# Side-chain changes in a minibinder for thioredoxin-dependent peroxiredoxin

The target is thioredoxin-dependent peroxiredoxin.

Target sequence: MTVAMSKAFIGKPAPDFTAQAVVDGEFKSVSLKDYKGKYVILFFYPLDFTFVCPTEIIAFSERFEEFKKLNVAVLAASTDSVFSHLAWINQPRKHGGLGEMQIPVLADTNHQISRDYGVLKEDEVEKNTGIAYRGLFIIDPQGILRQITVNDLPVGRSVDETLRLVQAFQFVDKHGEVCPAGWTPGADTIDTKDAKKYFEKH

Starting binder sequence: SEAARLLRQFLREMMAEHQAYMRKVLAADDYLRDELDPDDPEDQAAHRRELERLMFEVLRNMMALDARFRRKLAAQ

The predicted pose of the binder on its target:
């Protein structure tokens, strides 16, 4: 009996992986364990060469330095081959390409990553054909899954919200305080030992 | 090099498949607007099913191009 359920659960180790990727224009093997000690943003997109996919992926790549300053790694993944990724990256954006990328683009061609993370959408007719839903996963420096977003195919993810969440988790890790709803870096937090102080002020 | 030539050919073929897919998506959007009722939930569902069919069609075509490219590359 095959369990068709995700292996990605908040508070548990994120599913491990090793895949070929395009990194700085070259093919390299990338594993989750290569990123121990860093927060990792792993996000999935459905298909190379589509108009919807590029704007989101480009936004994460263009803003990579904001993540790097926070000691955060960002990885993109789809079920397309590493050759498809390379061809798309080598095509200039003005000609429909992805262009040069500041983040690794993983090739989940055997669907293992997409299946383990619960984002694989399979063709009902041909089961070996599949794409990834727009999943985004925040994995902490110890490899524990801290946040999951999964959007249906037509709706992309926000770089600003991703930055907000990872910074909130980093702050909680360091200080042990609670970030209230909509918290941004620099805003007040709730000390769980003295919550009255926060609510008197706010 | 021959590998570089093959990659450029592969890129052109993938771009052409993407362009054909986009034309079909636009035609499906036009069909919903012009021949169906875009406010009717059943017509909306039929449109989503057609878009999904088109997406898997282009995925299969791109996978076939990728397999052909890999065979050509291996023959070098």
């Amino acid at each position: 009996m095959t369990v068709a359920m995700s292996k990605a659960f908040i508070g548990k180790p994120a599913p491990d992986f090793t895949a070929q990727a395009v990194v700085d224009g070259e093919f390299k093997s990338v594993s989750l364990k290569d990123y121990k000690g860093k927060y990792v943003i792993l996000f999935f997109y459905p298909l190379d060469f589509t108009f919807v996919c590029p704007t989101e992926i480009i936004a994460f790549s263009e803003r990579f330095e904001e993540f790097k300053k926070l000691n955060v790694a960002v990885l993109a993944a789809s079920t397309d081959s590493v050759f498809s990724h390379l061809a798309w990256i080598n095509q200039p954006r003005k000609h429909g390409g992805l262009g040069e990328m500041q983040i690794p683009v993983l090739a989940d061609t055997n669907h293992q990553i997409s299946r383990d993370y619960g984002v694989l959408k399979e063709d009902e007719v041909e089961k070996n054909t599949g794409i990834a839903y727009r999943g985004l996963f925040i994995i902490d420096p110890q490899g524990i899954l801290r946040q999951i977003t999964v959007n249906d195919l037509p709706v992309g993810r926000s770089v600003d919200e991703t930055l907000r969440l990872v910074q909130a988790f980093q702050f909680v890790d360091k200080h042990g305080e609670v970030c209230p709803a909509g918290w941004t870096p620099g805003a007040d937090t709730i000390d769980t030992k003295d919550a009255k102080k926060y609510f008197e002020k706010h | 090099s021959e590998a570089a030539r093959l990659l450029r050919q592969f890129l052109r073929e993938m771009m052409a498949e993407h362009q054909a897919y986009m034309r079909k998506v636009l035609a499906a959007d036009d069909y919903l607007r012009d021949e169906l009722d875009p406010d009717d939930p059943e017509d909306q569902a039929a449109h989503r099913r057609e878009l999904e069919r088109l997406m898997f069609e282009v995925l299969r075509n791109m996978m076939a191009l990728d397999a052909r490219f890999r065979r050509k590359l291996a023959a070098q």

Every effect reported here rests on how a structure prediction model scores the interface, so structures and outcomes alike are computed, not measured.

## Arg70→Trp

With Arg70→Trp in its second helix, the binder is predicted to bind more weakly than the starting design. The arginine lies against the target's Phe83. The model cannot place the tryptophan variant with confidence, so there are no reliable new contacts to explain the loss. The starting design remains the template, the best design so far and the one on which the next change is made.

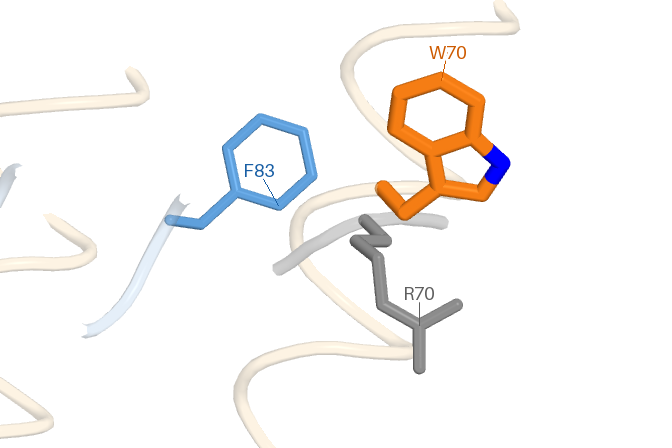
Arg70→Trp beside target Phe83, with the old side chain in gray, the new one in orange and the target in blue. The close-ups each come from a single predicted structure, whose polar contacts are dashed; the text goes by what most predictions agree on, which may be fewer bonds.

## Leu59→Lys

Leu59→Lys, also in the second helix, brings a large predicted gain. Leucine rests against target Leu47, Thr129, Gly130 and Ile131. Lysine keeps all of these except Gly130, while adding a salt bridge to target Asp80 and hydrogen bonds to the side chain and backbone of target Thr79.

Lysine probably suits this site because its hydrocarbon stem can pack much as leucine does, while its charged tip reaches polar partners that leucine cannot use. This variant becomes the template.

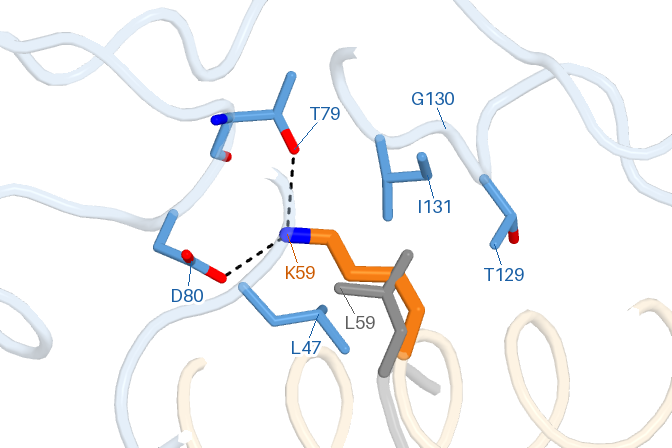
Leu59→Lys among target Leu47, Thr79, Asp80, Thr129, Gly130 and Ile131.

## Leu7→Phe

Computed binding goes up with Leu7→Phe in the first helix. Both side chains touch Leu86 and Ala87 on a target helix. Since the partners are the same, the benefit may come from the broader ring covering that nonpolar surface more fully. Phe7 is carried forward.

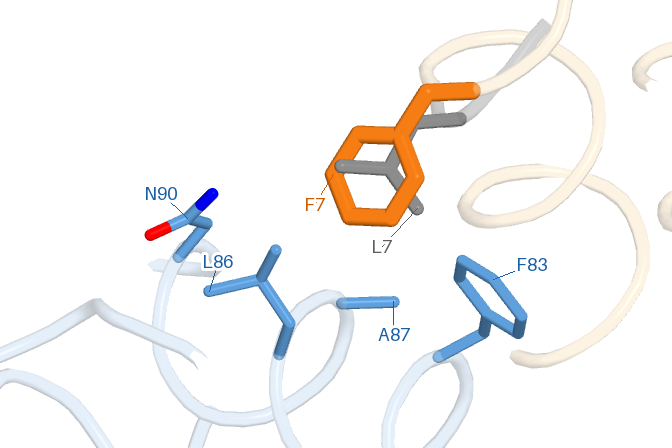
Leu7→Phe near target Phe83, Leu86, Ala87 and Asn90.

## Met14→Arg

Met14→Arg, in the first helix, is inferior to the template by the score. Arginine retains methionine's contact with target Phe49 and adds a hydrogen bond to target Ser84, while packing shifts elsewhere. The new bond may not repay the cost of partly burying a charge, which must give up its surrounding water. The template keeps Met14.

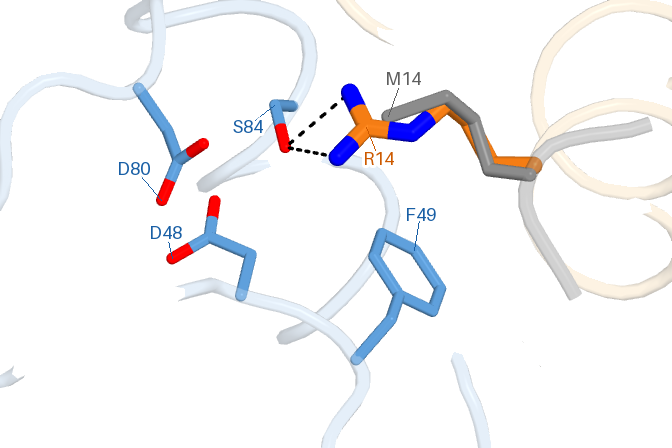
Met14→Arg with target Asp48, Phe49, Asp80 and Ser84.

## Phe7→Val

Returning to position 7, Phe7→Val gives a predicted loss. The ring's contacts with target Leu86 and Ala87 disappear, and valine finds no lasting partner. Together with the leucine result, this suggests that the position rewards a side chain large enough to reach and cover the target helix. Phe7 stays.

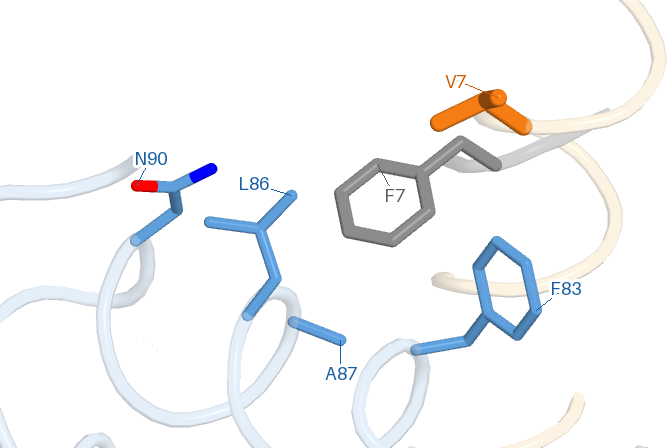
Phe7→Val near target Phe83, Leu86, Ala87 and Asn90.

## Leu32→Phe

Leu32→Phe, in the first helix, leaves computed binding about level. Neither side chain is in regular contact with the target, which probably explains why extra bulk earns nothing here. The change is not kept.

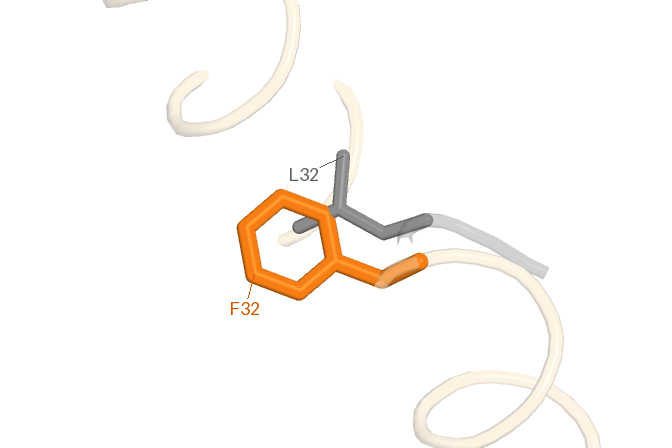
Leu32→Phe, with no target residue close enough to be drawn.

## Asp66→Leu

The variant carrying Asp66→Leu in the second helix is predicted to bind much more weakly. Aspartate makes a hydrogen bond to target Ser81, whereas leucine only leans against Ser81 and nearby Phe83. The binder's Arg70 also loses its contact with that phenylalanine. Nonpolar contact appears to be a poor substitute for a well-placed hydrogen bond here, and Asp66 is retained.

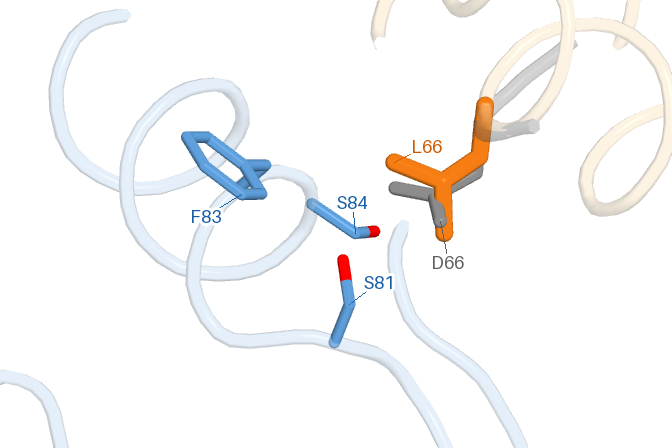
Asp66→Leu beside target Ser81, Phe83 and Ser84.

## Glu52→Asn

Glu52→Asn, in the second helix, is about equal to the template by the score. Glutamate lies along target Lys121 and forms a salt bridge with it, while the shorter, neutral asparagine only grazes it. That charge pair seems to contribute little, as is common when water competes for both partners. Glu52 remains.

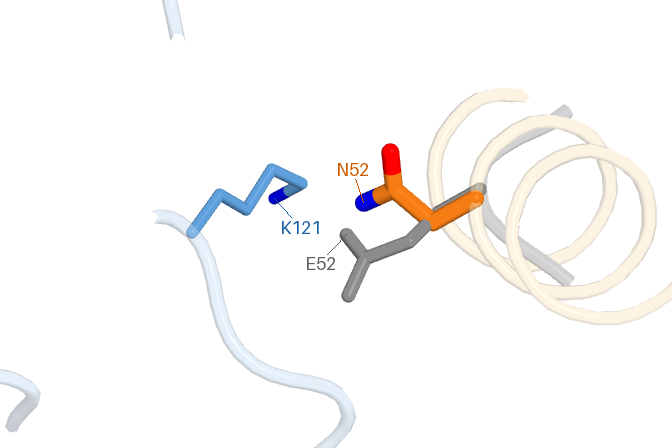
Glu52→Asn next to target Lys121.

## Val58→His

With Val58→His in the second helix, the design is predicted to bind more tightly. Valine hardly reaches target Leu47, but histidine forms a hydrogen bond to the backbone of target Phe49. Among other shifts, binder Met55 trades target Lys121 for Leu47. A longer, polar side chain plausibly helps by engaging a loop backbone that valine's side chain cannot bond to. His58 joins the template.

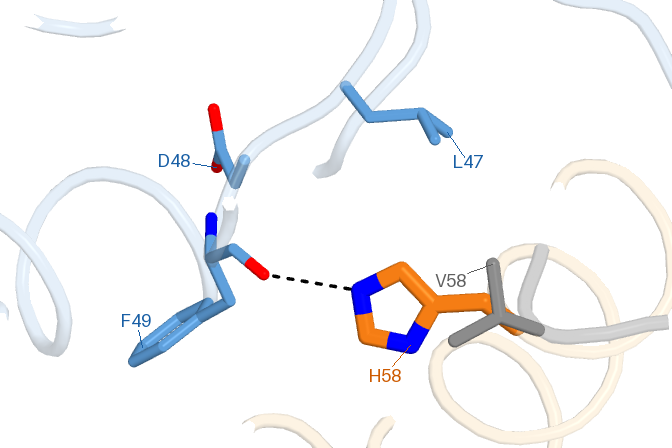
Val58→His alongside target Leu47, Asp48 and Phe49.

## Leu73→Tyr

Near the end of the second helix, Leu73→Tyr makes little predicted difference. Leucine touches target Phe83, while tyrosine holds no consistent contact, so the original interaction looks dispensable. The template is unchanged.

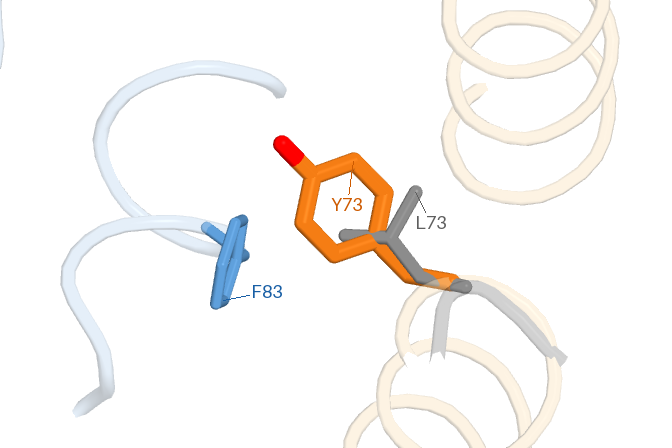
Leu73→Tyr near target Phe83.

## Leu65→Ile

Computed binding holds steady with Leu65→Ile in the second helix. The change moves a branch point in a side chain that has no persistent target contact in either form. Leu65 stays.

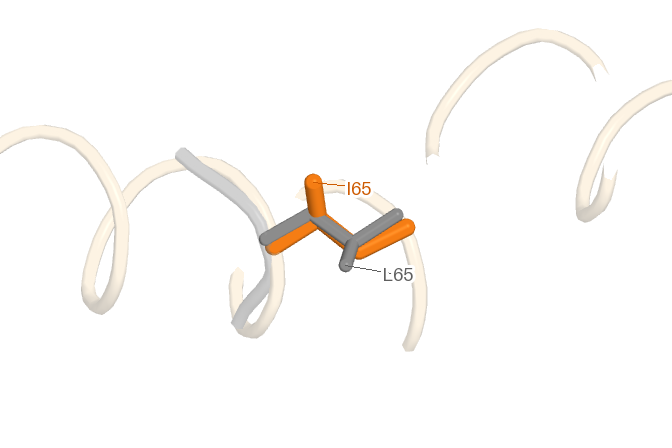
Leu65→Ile, with no target residue near enough to show.

## Leu73→Val

The Leu73→Val variant is about as likely to bind as the template, by the model. Like tyrosine, valine gives up the contact with target Phe83. A larger and a smaller replacement now agree that this position matters little to the interface, and neither is adopted.

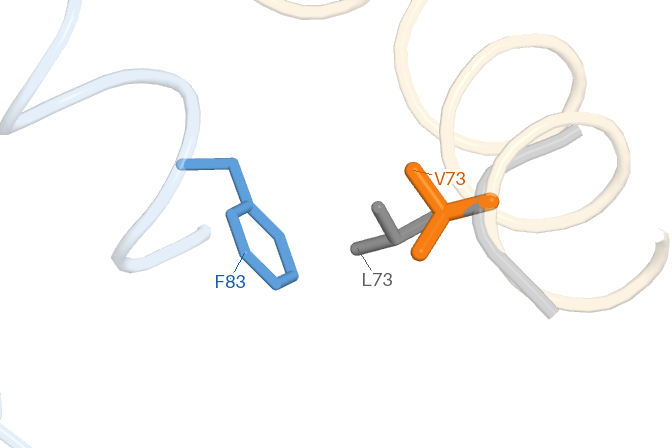
Leu73→Val near target Phe83.

## Glu52→Asp

Glu52→Asp yields neither a predicted gain nor a loss. The shorter acid preserves the salt bridge to target Lys121 but no longer packs against it, while binder Met55 regains contact with that lysine. As with asparagine, position 52 appears tolerant. The template keeps glutamate.

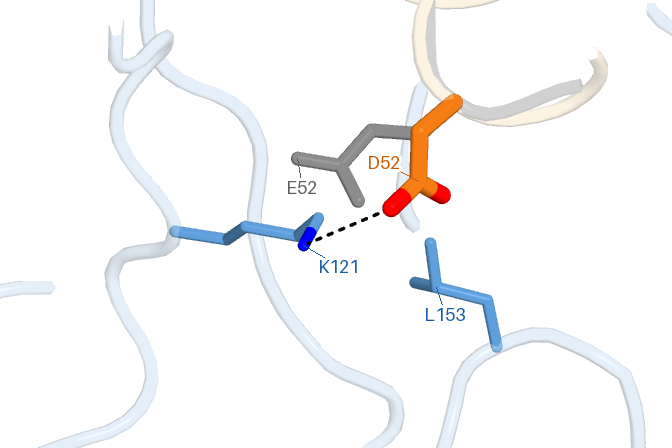
Glu52→Asp with target Lys121 and Leu153.

## Met22→Ile, Phe56→His and Lys59→Val

Combining Met22→Ile in the first helix with Phe56→His and Lys59→Val in the second produces a large predicted loss. In the template, Met22 touches target Phe51, Phe56 spreads across target Lys121, Glu122, Asp123, Thr129 and Ile131, and Lys59 bonds to target Thr79 and Asp80.

The variant's placement is too uncertain to describe its contacts. Valine cannot reproduce lysine's polar bonds, which makes it a reasonable suspect, but the effect cannot be assigned to any single change. None is kept.

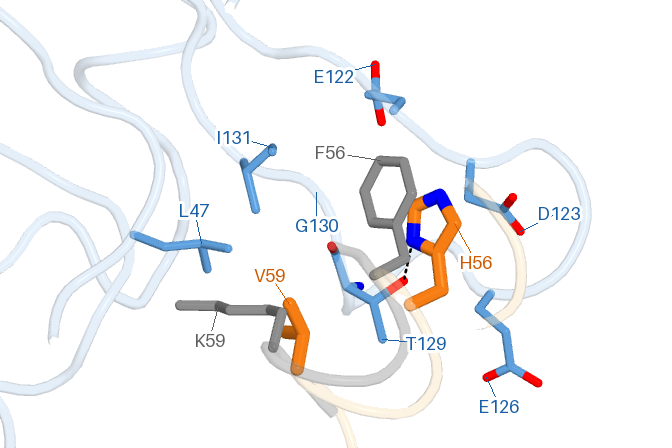
Phe56→His and Lys59→Val among target Leu47, Glu122, Asp123, Glu126, Thr129, Gly130 and Ile131.

## His18→Trp

His18→Trp, in the first helix, roughly matches the template by the score. Histidine makes hydrogen bonds to the backbone at target Phe49 and Phe51, and rests against target Phe49, Thr50 and Gly96. Tryptophan loses the bond to Phe51 but extends its packing to that residue and target His95. The extra surface may simply offset the lost bond. His18 remains in the template.

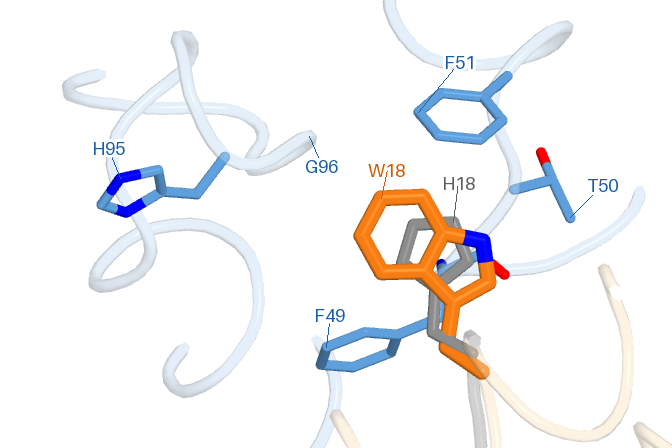
His18→Trp with target Phe49, Thr50, Phe51, His95 and Gly96.

## Met63→Arg

Predicted binding is essentially unchanged by Met63→Arg in the second helix. Methionine only brushes target Asn128 and Thr129, while arginine forms hydrogen bonds to Thr129 and the backbone of Asn128. These may merely replace bonds that the same groups would make with water. The change is not carried forward.

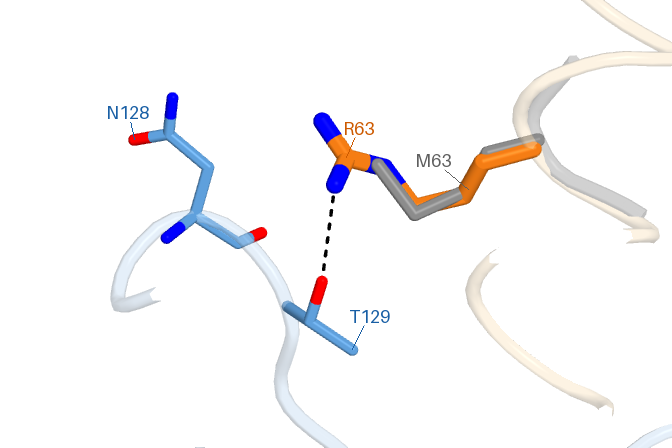
Met63→Arg beside target Asn128 and Thr129.

## Leu11→Ala, His18→Phe and Leu26→Gln

Together, the first-helix changes Leu11→Ala, His18→Phe and Leu26→Gln make the design more likely to bind, by the model. At position 11, packing against target Ala87 dwindles to a light touch on Ala87 and Gln91. Phe18 gives up histidine's hydrogen bonds and lies against target Phe49, Thr50, Phe51 and Gly96. Position 26 has no stable target contact before or after.

Elsewhere, binder Phe7, Met14 and Met63 gain contacts with target Phe83, Ser84 and Thr129, respectively. A smaller residue at 11 and a nonpolar ring at 18 may let the helix settle differently, but no variant separates these effects. All three changes enter the template.

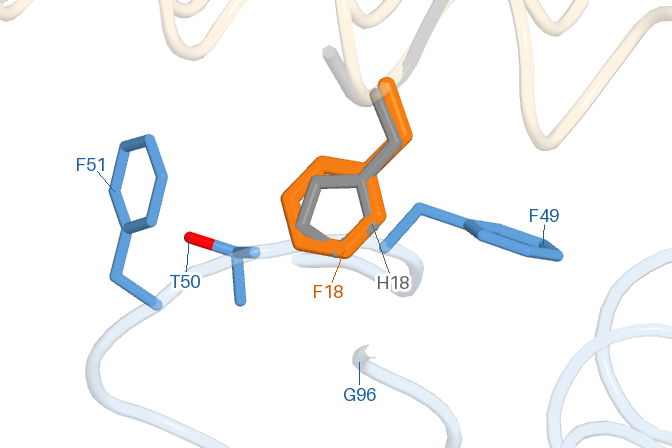
His18→Phe with target Phe49, Thr50, Phe51 and Gly96.

## Arg60→Ser

Arg60→Ser, in the second helix, has no clear effect on computed binding. Arginine forms salt bridges with target Asp123 and Glu126 and touches Thr129, whereas serine offers only a hydrogen bond to Glu126. These charge pairs seem replaceable, much like the one at binder position 52. Arg60 stays.

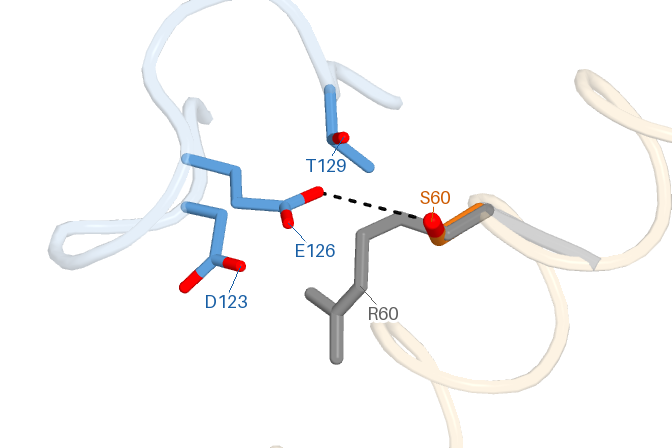
Arg60→Ser near target Asp123, Glu126 and Thr129.

## The final design and what the target wants

The best design overall carries Leu7→Phe, Leu11→Ala, His18→Phe, Leu26→Gln, Val58→His and Leu59→Lys. It is far superior to the starting design by the score, and its interface is modelled with confidence.

Final binder sequence: SEAARLFRQFAREMMAEFQAYMRKVQAADDYLRDELDPDDPEDQAAHRRELERLMFEHKRNMMALDARFRRKLAAQ

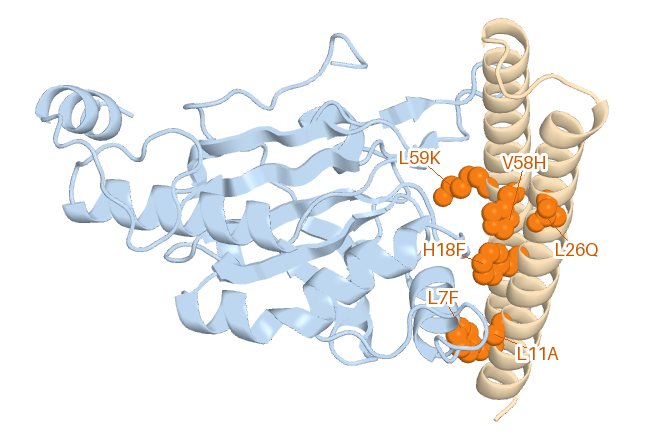
The whole final complex, with the target in pale blue, the binder in pale orange and the side chains that differ from the start as orange spheres.

On the binder's first helix, the predictions favor a largely nonpolar face. A large ring at position 7 joins Phe10 in covering the target helix around Phe83 and Ala87. Binder Met14, Met15, Phe18 and Met22 cover the target loop from Phe49 to Phe51. Position 18 accepts several aromatic side chains, with phenylalanine favored only as part of a combined change.

On the second helix, the predictions favor particular polar groups: lysine at 59 for target Thr79 and Asp80, aspartate at 66 for target Ser81, and histidine at 58 for the backbone of target Phe49. Binder Met55, Phe56 and Met62 supply the surrounding packing, although their individual contributions are untested. Positions 32, 52, 60, 63, 65 and 73 tolerate the replacements tried, even where a salt bridge is lost.

The predictions argue against shrinking position 7 to valine, putting arginine at 14, replacing the acid at 66 with leucine, placing tryptophan at 70, or combining Met22→Ile, Phe56→His and Lys59→Val. On this target, where a polar bond sits appears to matter more for computed binding than how many such bonds the binder makes.